Fitting a nanobody to a DUF2190 domain

How does a protein grip a surface where greasy side chains, exposed backbone and charges lie side by side? Covering hydrocarbon pays, but a polar group that loses its water needs a new partner. That was the problem posed by this site on a DUF2190 domain-containing protein from Geobacteraceae. All structures and binding effects here were computed, and experiments would be needed to confirm them.

The target sequence was: MRPGNRYNYFIQGAIPRYRFVTPGTVDRSVKVAAGATAPLIGVCHDINLADGERGDIVRDAMPEIEYGGTITRGDLLTADAEGRAIAVVDPAAGTTVYYGAIAEVSGVVGDICPTFLAIGKLIGPAV

The starting nanobody was: DVQLQASGGGSVQAGGSLRLSCVASQNARISNYVGWYRQVPGSQRERVALIWLEYTYYAGSVEGRFTISRDNAKNSIYLQMNNLKPEDSAVYYCRALYDRFYWGQGTQVTVSS

The two are predicted to dock like this:
Amino acid sequence: MRPGNRYNYFIQGAIPRYRFVTPGTVDRSVKVAAGATAPLIGVCHDINLADGERGDIVRDAMPEIEYGGTITRGDLLTADAEGRAIAVVDPAAGTTVYYGAIAEVSGVVGDICPTFLAIGKLIGPAV
Amino acid sequence: DVQLQASGGGSVQAGGSLRLSCVASQNARISNYVGWYRQVPGSQRERVALIWLEYTYYAGSVEGRFTISRDNAKNSIYLQMNNLKPEDSAVYYCRALYDRFYWGQGTQVTVSS
Repeated sequence: MRPGNRYNYFIQGAIPRYRFVTPGTVDRSVKVAAGATAPLIGVCHDINLADGERGDIVRDAMPEIEYGGTITRGDLLTADAEGRAIAVVDPAAGTTVYYGAIAEVSGVVGDICPTFLAIGKLIGPAV
Repeated sequence: DVQLQASGGGSVQAGGSLRLSCVASQNARISNYVGWYRQVPGSQRERVALIWLEYTYYAGSVEGRFTISRDNAKNSIYLQMNNLKPEDSAVYYCRALYDRFYWGQGTQVTVSS
């Protein structure tokens, strides 16, 4: 597997390595994705990114992401409160959640595992 | 809304084969993320097979015996189940991802010793 394309962004708030990221509040910025309702654009890969620096975000291919829970191979993945990967659950009625990857391997909280980046959203039932 | 119709269940002796089918409604193309689940009474549904794009994934208990496939021309997903065991007896459900996850109604598979 080749590493994904890397894109340079301004970093808003420190981002630990192996986390999903979401758009920041200014042009060409990112921050850690803090939950399933954050739109996802990529992954902070193997380097911690400091607040106020420029850093590279992987936006395709098969980056590694830290698991925030128990994951089965093939699960759709979303962000937990710290931007780690957790399995998507069906959204509640009237809600939308975002997914960013599909698990290539099974694992548990703390494992750093390759994933297929695949960005999309799930819409819960109408209210 | 997408409707999924699962069929092909039935009774078979251990060692036998069955093929399950799941047809998506006429207005929906088959999804790139589709799977088969099964459930015995009193348990949660477990995923037995999944297709994501060209990749397939199987539960360990069915690997080598079950094959998931799809036919885009027929808007259908299949589960070929070979060398069936009594432990495979369950209600089987298909599931597909579109704007949300959709479930088919169940089809019963019963494997006798």

Numbering runs sequentially along each chain, not by an antibody scheme. Each variant was compared with its parent, the best design up to that point.

The first variant combined Y33H in CDR1 with D99E in CDR3. The binder's Tyr33 had hydrogen-bonded to the backbone of target Gly74 and rested against Leu76 and Ile102, while its Asp99 made a backbone-to-backbone hydrogen bond with target Ile123. The variant scored far below the parent and had no reliable placement. Histidine's shorter reach may have mattered, but the swaps could not be separated.

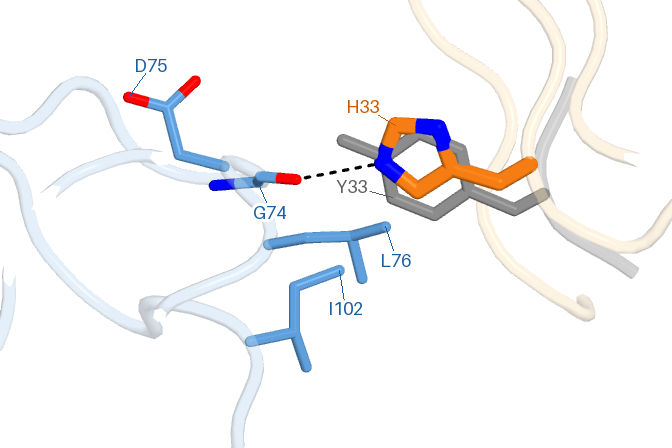
Y33H beside target Gly74, Leu76 and Ile102, with the old side chain gray, the new one orange and the target's residues blue. Throughout, dashed lines are the polar contacts of just the one model drawn; the text follows the consensus of the predictions, so the two can differ.

Next came W52I and R100Y. The binder's Trp52, in CDR2, had leaned on target Ile102, and its Arg100, in CDR3, had only grazed the stretch from Leu122 to Ala126. Predicted affinity decreased sharply. With no trustworthy complex to inspect, either the lost ring or the added one could have been responsible.

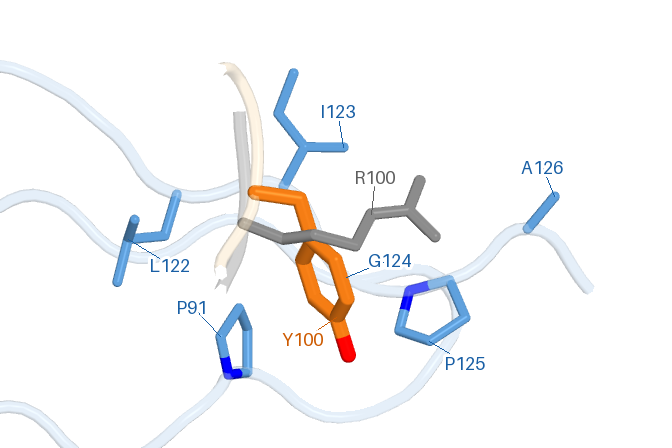
R100Y beside target residues Leu122 through Ala126.

L50G removed a CDR2 side chain that lay against target Gly74. The variant scored level with the parent, which was kept. Gly50 made no lasting contact, but the binder's framework Arg47 now touched Gly74, perhaps making up the difference.

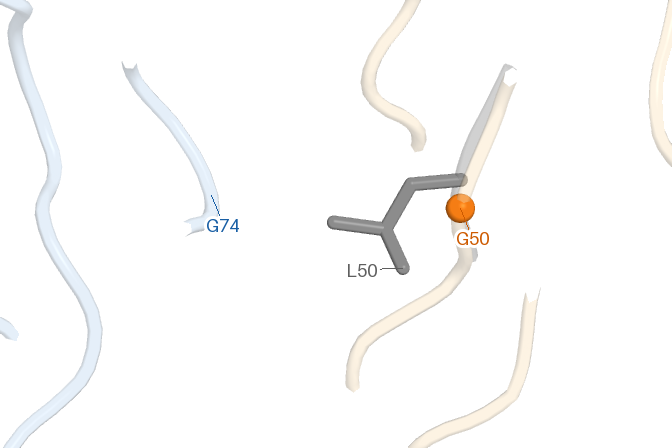
L50G beside target Gly74.

Y55F took the hydroxyl off a CDR2 ring resting on target Phe116. Predicted affinity was essentially unchanged, and the parent stayed. Phenylalanine made the same contact, suggesting that the hydroxyl had contributed little.

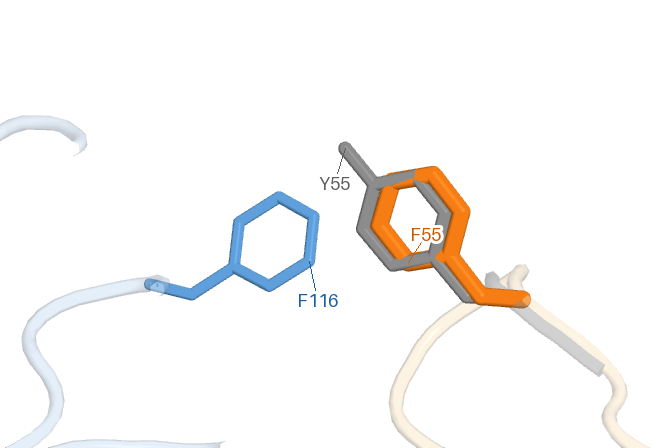
Y55F beside target Phe116.

Y33D put a short acid in place of the ring that met target Gly74, Leu76 and Ile102. The modelled interface deteriorated badly, leaving no dependable binding geometry. A carboxylate probably suited this spot poorly, since it is costly to strip of water and offers little nonpolar surface.

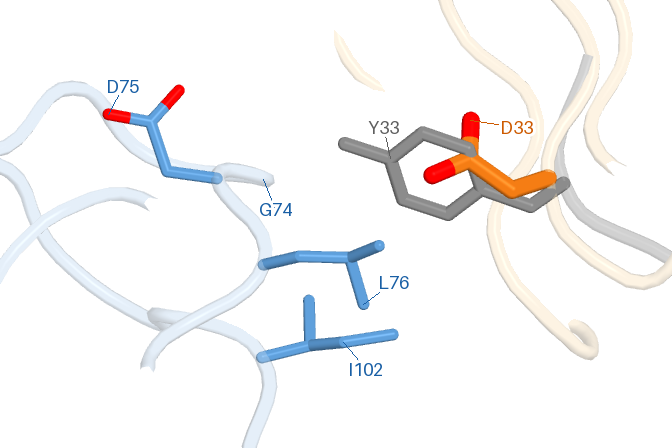
Y33D laid onto the earlier design's pose, with target Gly74, Leu76 and Ile102.

Y55R and Y57F then changed CDR2 together. Tyr55 had touched target Phe116, and Tyr57 had lain along target Arg73 and Gly74. This variant scored above the parent and replaced it. Arg55 formed a salt bridge with target Glu104, while Phe57 kept the old ring's contacts. The charge pair was a plausible reason, although neither swap was tested alone.

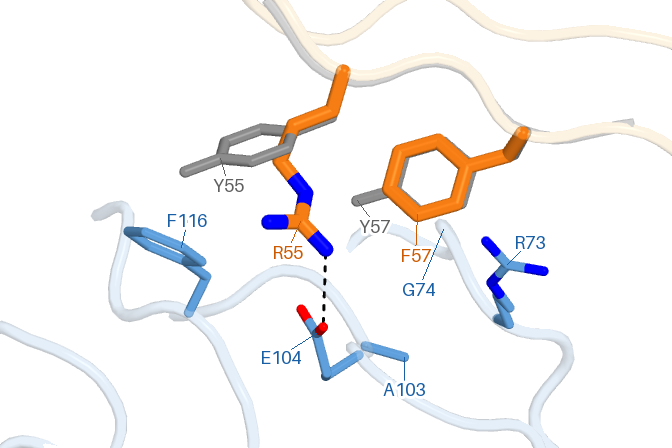
Y55R and Y57F with target Arg73, Gly74, Glu104 and Phe116.

On that new parent, Y33K offered a positive charge where tyrosine had bonded to target Gly74 and covered Leu76 and Ile102. Predicted affinity decreased steeply, and the binder's position became uncertain. Because an acid had also fared badly, the likelier trouble was losing the tyrosine or burying a charge of either sign.

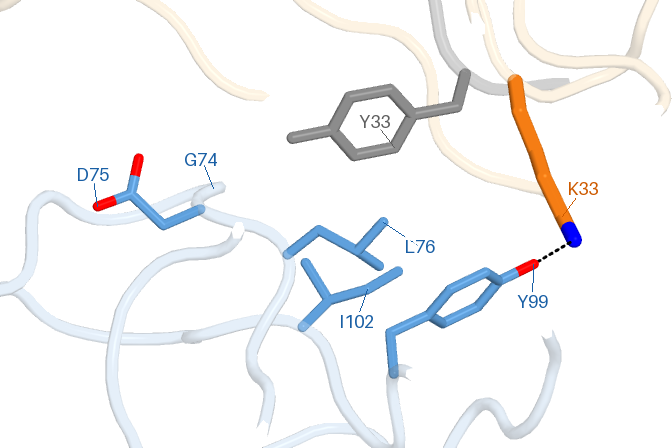
Y33K beside target Gly74, Leu76, Tyr99 and Ile102.

W52Y exchanged one aromatic for another at a CDR2 position that by then touched target Ile102 and Phe116. The modelled interface improved, and the swap was carried forward. Tyr52 retained Ile102 but no longer met Phe116. The smaller ring may have sat more comfortably, though the contacts did not explain the gain.

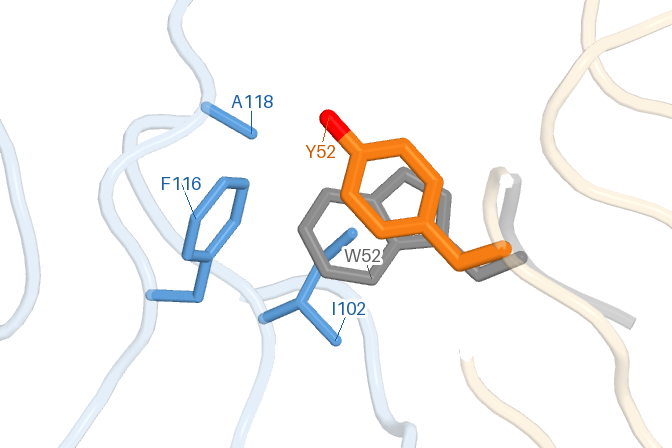
W52Y beside target Ile102, Phe116 and Ala118.

The following variant paired Y58L with F101Y. Tyr58, in CDR2, had no persistent partner, while Phe101, in CDR3, lay against target Leu76 and Leu122. Predicted affinity increased, and this became the parent. The backbone of Leu58 hydrogen-bonded to target Arg73, and Tyr101 rested on target Asp90 and Leu122. The binder's Asp99 and Arg100 settled against target Ile123, although Arg100 lost its hydrogen bond to that residue and Leu97 left target Leu122. A hydroxyl could suit the polar edge near Asp90, but the credit belonged to the pair.

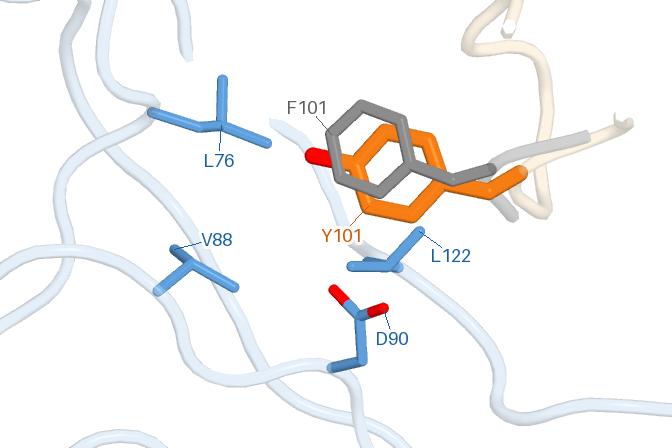
F101Y beside target Leu76, Val88, Asp90 and Leu122.

Y52K and Y101D replaced two binder rings with charges. Tyr52 had covered target Ile102, and Tyr101 had met target Asp90 and Leu122. The variant scored far below the parent, with no convincing docked arrangement. Both swaps removed nonpolar surface, and the new aspartate might also have been repelled by Asp90.

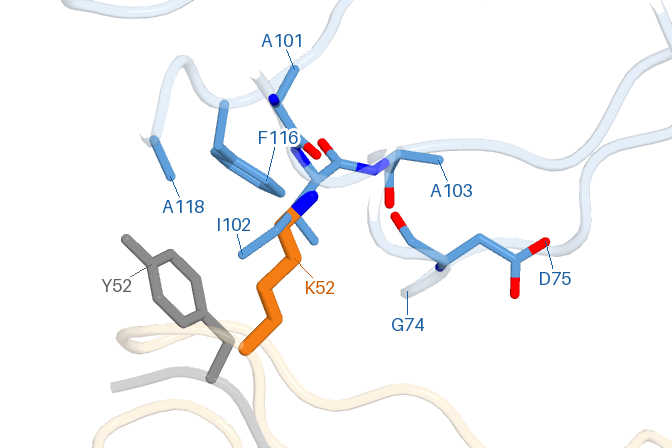
Y52K laid onto the earlier design's pose, with target Ile102, Phe116 and Ala118.

Y33E tried a longer acid in CDR1. In this parent, Tyr33 hydrogen-bonded to the backbone of both target Gly74 and Leu76, and still touched Ile102. The modelled interface deteriorated severely, and no clear placement emerged. Extra length had not rescued the acid, plausibly because a carboxylate can neither donate a hydrogen bond nor stand in for a ring.

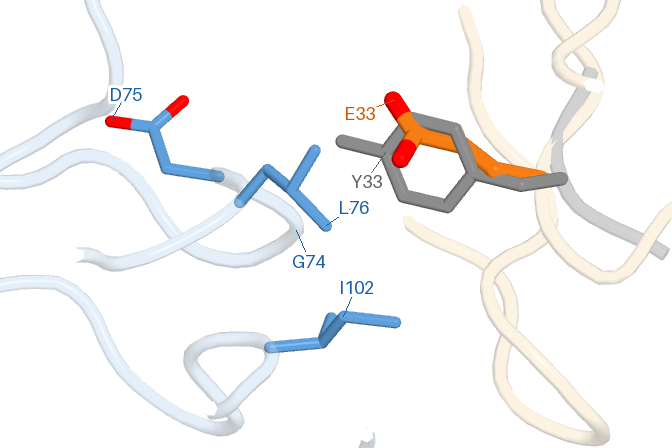
Y33E laid onto the earlier design's pose, with target Gly74, Leu76 and Ile102.

Y33M put an uncharged chain at that same backbone-bonding position, alongside Y101F, which altered the ring touching target Asp90 and Leu122. There was a large decrease in predicted affinity. Met33 lay against target Leu76 and Ile102 without the hydrogen bonds, and Phe101 kept only Leu122. The binder's Arg47 and Tyr52 gained contacts, while Leu97, Asp99 and Arg100 lost some. Greasy contact alone seemed insufficient at position 33, though the second swap clouded that reading.

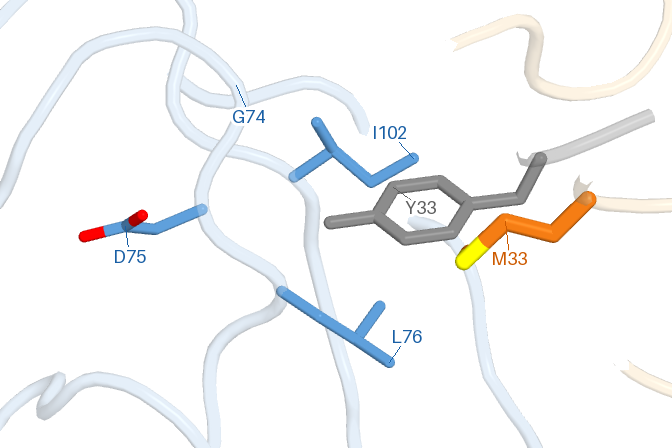
Y33M beside target Gly74, Leu76 and Ile102.

R55L and R100K removed two binder arginines. In this parent's model, Arg55 rested on target Phe116 rather than pairing with Glu104, and Arg100 lay along target Ile123 and hydrogen-bonded to the backbone of Gly124. The variant scored far below the parent. Leu55 still reached Phe116, but Lys100 merely brushed Leu122 and Ile123. Lysine may have been a poor substitute for the broad guanidinium group, and losing the charge at position 55 could also have hurt.

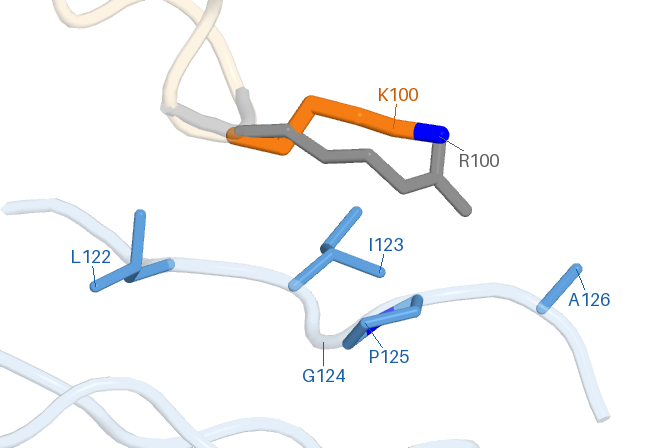
R100K beside target residues Leu122 through Ala126.

Then came L50N with D99M. The binder's Leu50 had touched target Gly74, and its Asp99 had both leaned on target Ile123 and bonded to it backbone to backbone. The modelled interface deteriorated. Asn50 hydrogen-bonded to the Gly74 backbone, and Met99 kept the Ile123 contacts while adding target Lys121. Despite further gains by the binder's Tyr52 and Phe57, its Tyr33 lost the bond to target Leu76, and Leu97 also left that residue. Loosening there may have outweighed the additions.

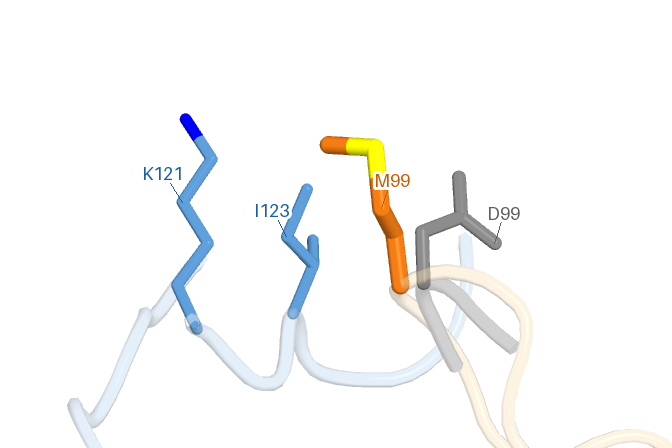
D99M beside target Lys121 and Ile123.

R95K and D99G both altered CDR3, where Arg95 formed a salt bridge with target Asp90 and Asp99 held target Ile123. Predicted affinity decreased. Lys95 kept the bridge and Gly99 the backbone bond, but the side-chain contact with Ile123 disappeared, as did the contact between binder Leu97 and target Leu76. Glycine may have made the loop too flexible, though lysine could have shared the blame.

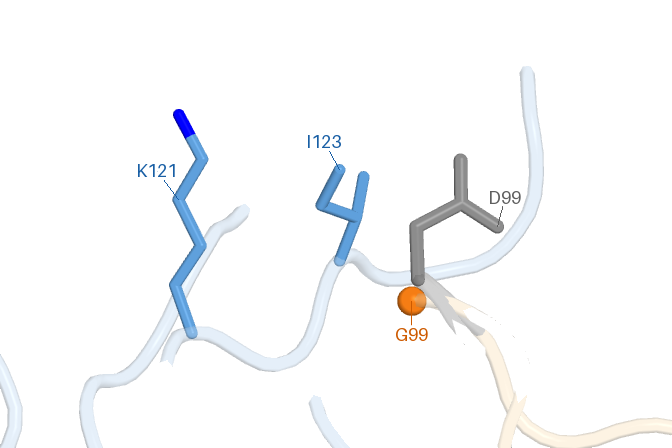
D99G beside target Lys121 and Ile123.

F57Y and Y101F moved a hydroxyl from one binder ring to another. Phe57 had lain against target Arg73, Gly74 and Glu104, and Tyr101 against target Asp90 and Leu122. The variant scored below the parent. Tyr57 lost Glu104, and Phe101 traded Asp90 for Leu76. The binder's Arg55 regained its bridge to Glu104, and Tyr52 and Leu97 added contacts, so the contacts offered no simple explanation.

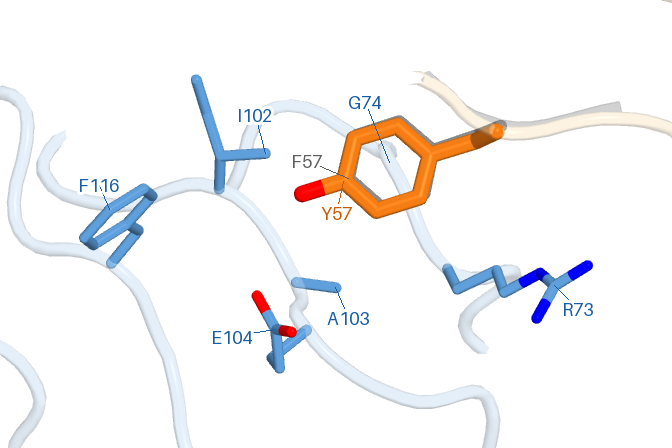
F57Y beside target Arg73, Gly74, Glu104 and Phe116.

F57L and L97Y removed a ring from CDR2 and added one to CDR3. Phe57 had spanned target Arg73, Gly74 and Glu104, while Leu97 nestled against target Leu76 and Tyr99. The modelled interface deteriorated drastically, and the complex could not be placed with confidence. Leucine may have covered too little at one site, or tyrosine crowded the other.

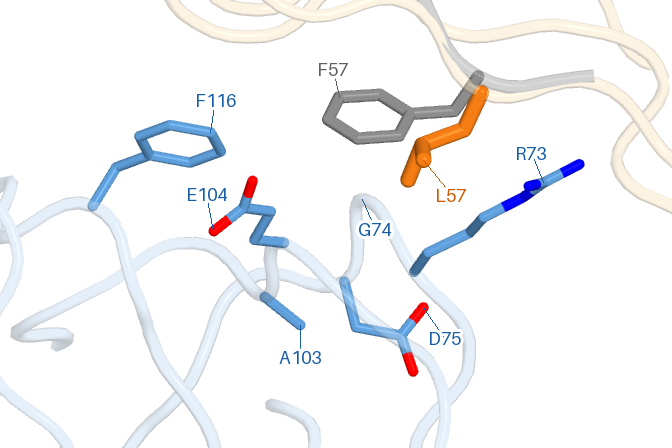
F57L laid onto the earlier design's pose, with target Arg73, Gly74 and Glu104.

F57Y was also paired with L58F, changing the ring over target Arg73, Gly74 and Glu104 and the neighbour whose backbone bonded to Arg73. Predicted affinity decreased. Tyr57 stayed on Arg73 and Gly74 and hydrogen-bonded to Glu104, while Phe58 kept the backbone bond. The binder's Arg55 again bridged to Glu104, and its Tyr52 reached target Phe116. These gains left the decline unexplained, although both variants carrying F57Y had scored below this parent.

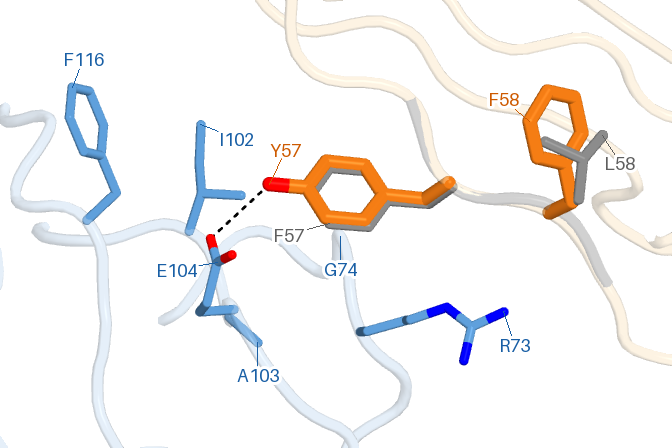
F57Y and L58F with target Arg73, Gly74, Glu104 and Phe116.

The best design overall therefore carried W52Y, Y55R, Y57F, Y58L and F101Y. It scored far above the starting nanobody, and its interface was predicted with confidence.

Its sequence was: DVQLQASGGGSVQAGGSLRLSCVASQNARISNYVGWYRQVPGSQRERVALIYLERTFLAGSVEGRFTISRDNAKNSIYLQMNNLKPEDSAVYYCRALYDRYYWGQGTQVTVSS

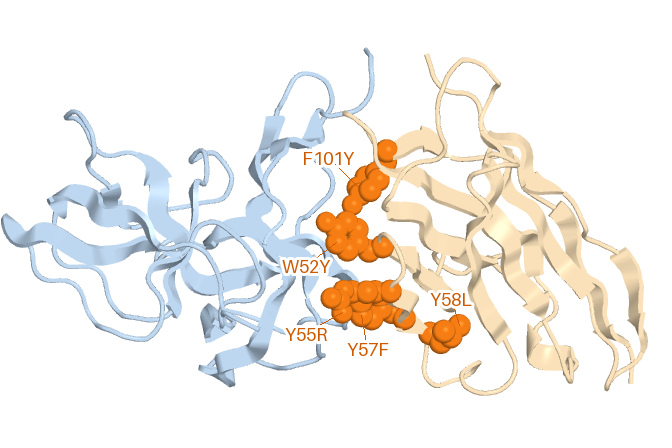
The whole final complex, with the target pale blue, the binder pale orange and the side chains that differ from the start as orange spheres.

What did this target want from a binder? Above all, the predictions favored tyrosine at binder position 33, with a ring for target Ile102 and a hydroxyl for the backbone around Gly74 and Leu76. In CDR2 they favored tyrosine over tryptophan at 52 and, as pairs, Arg55 with Phe57 and Leu58 with CDR3's Tyr101. The side chain at 50 appeared dispensable in the starting design.

Around that core, the favored design matched charges, with binder Arg47 against target Asp75, binder Glu63 against target Arg73, and binder Arg95 against target Asp90, although these pairs were never tested in isolation. Its CDR3 set Leu97 against target Leu76 and Tyr99, and Asp99 and Arg100 along target Ile123 and Gly124.

The predictions argued most clearly against a charge at binder position 33 and, less cleanly, against giving up the rings at 52, 57 and 101 or the arginine at 100. They also cautioned against chasing extra contacts, since several variants gained a hydrogen bond or salt bridge and still scored below their parent.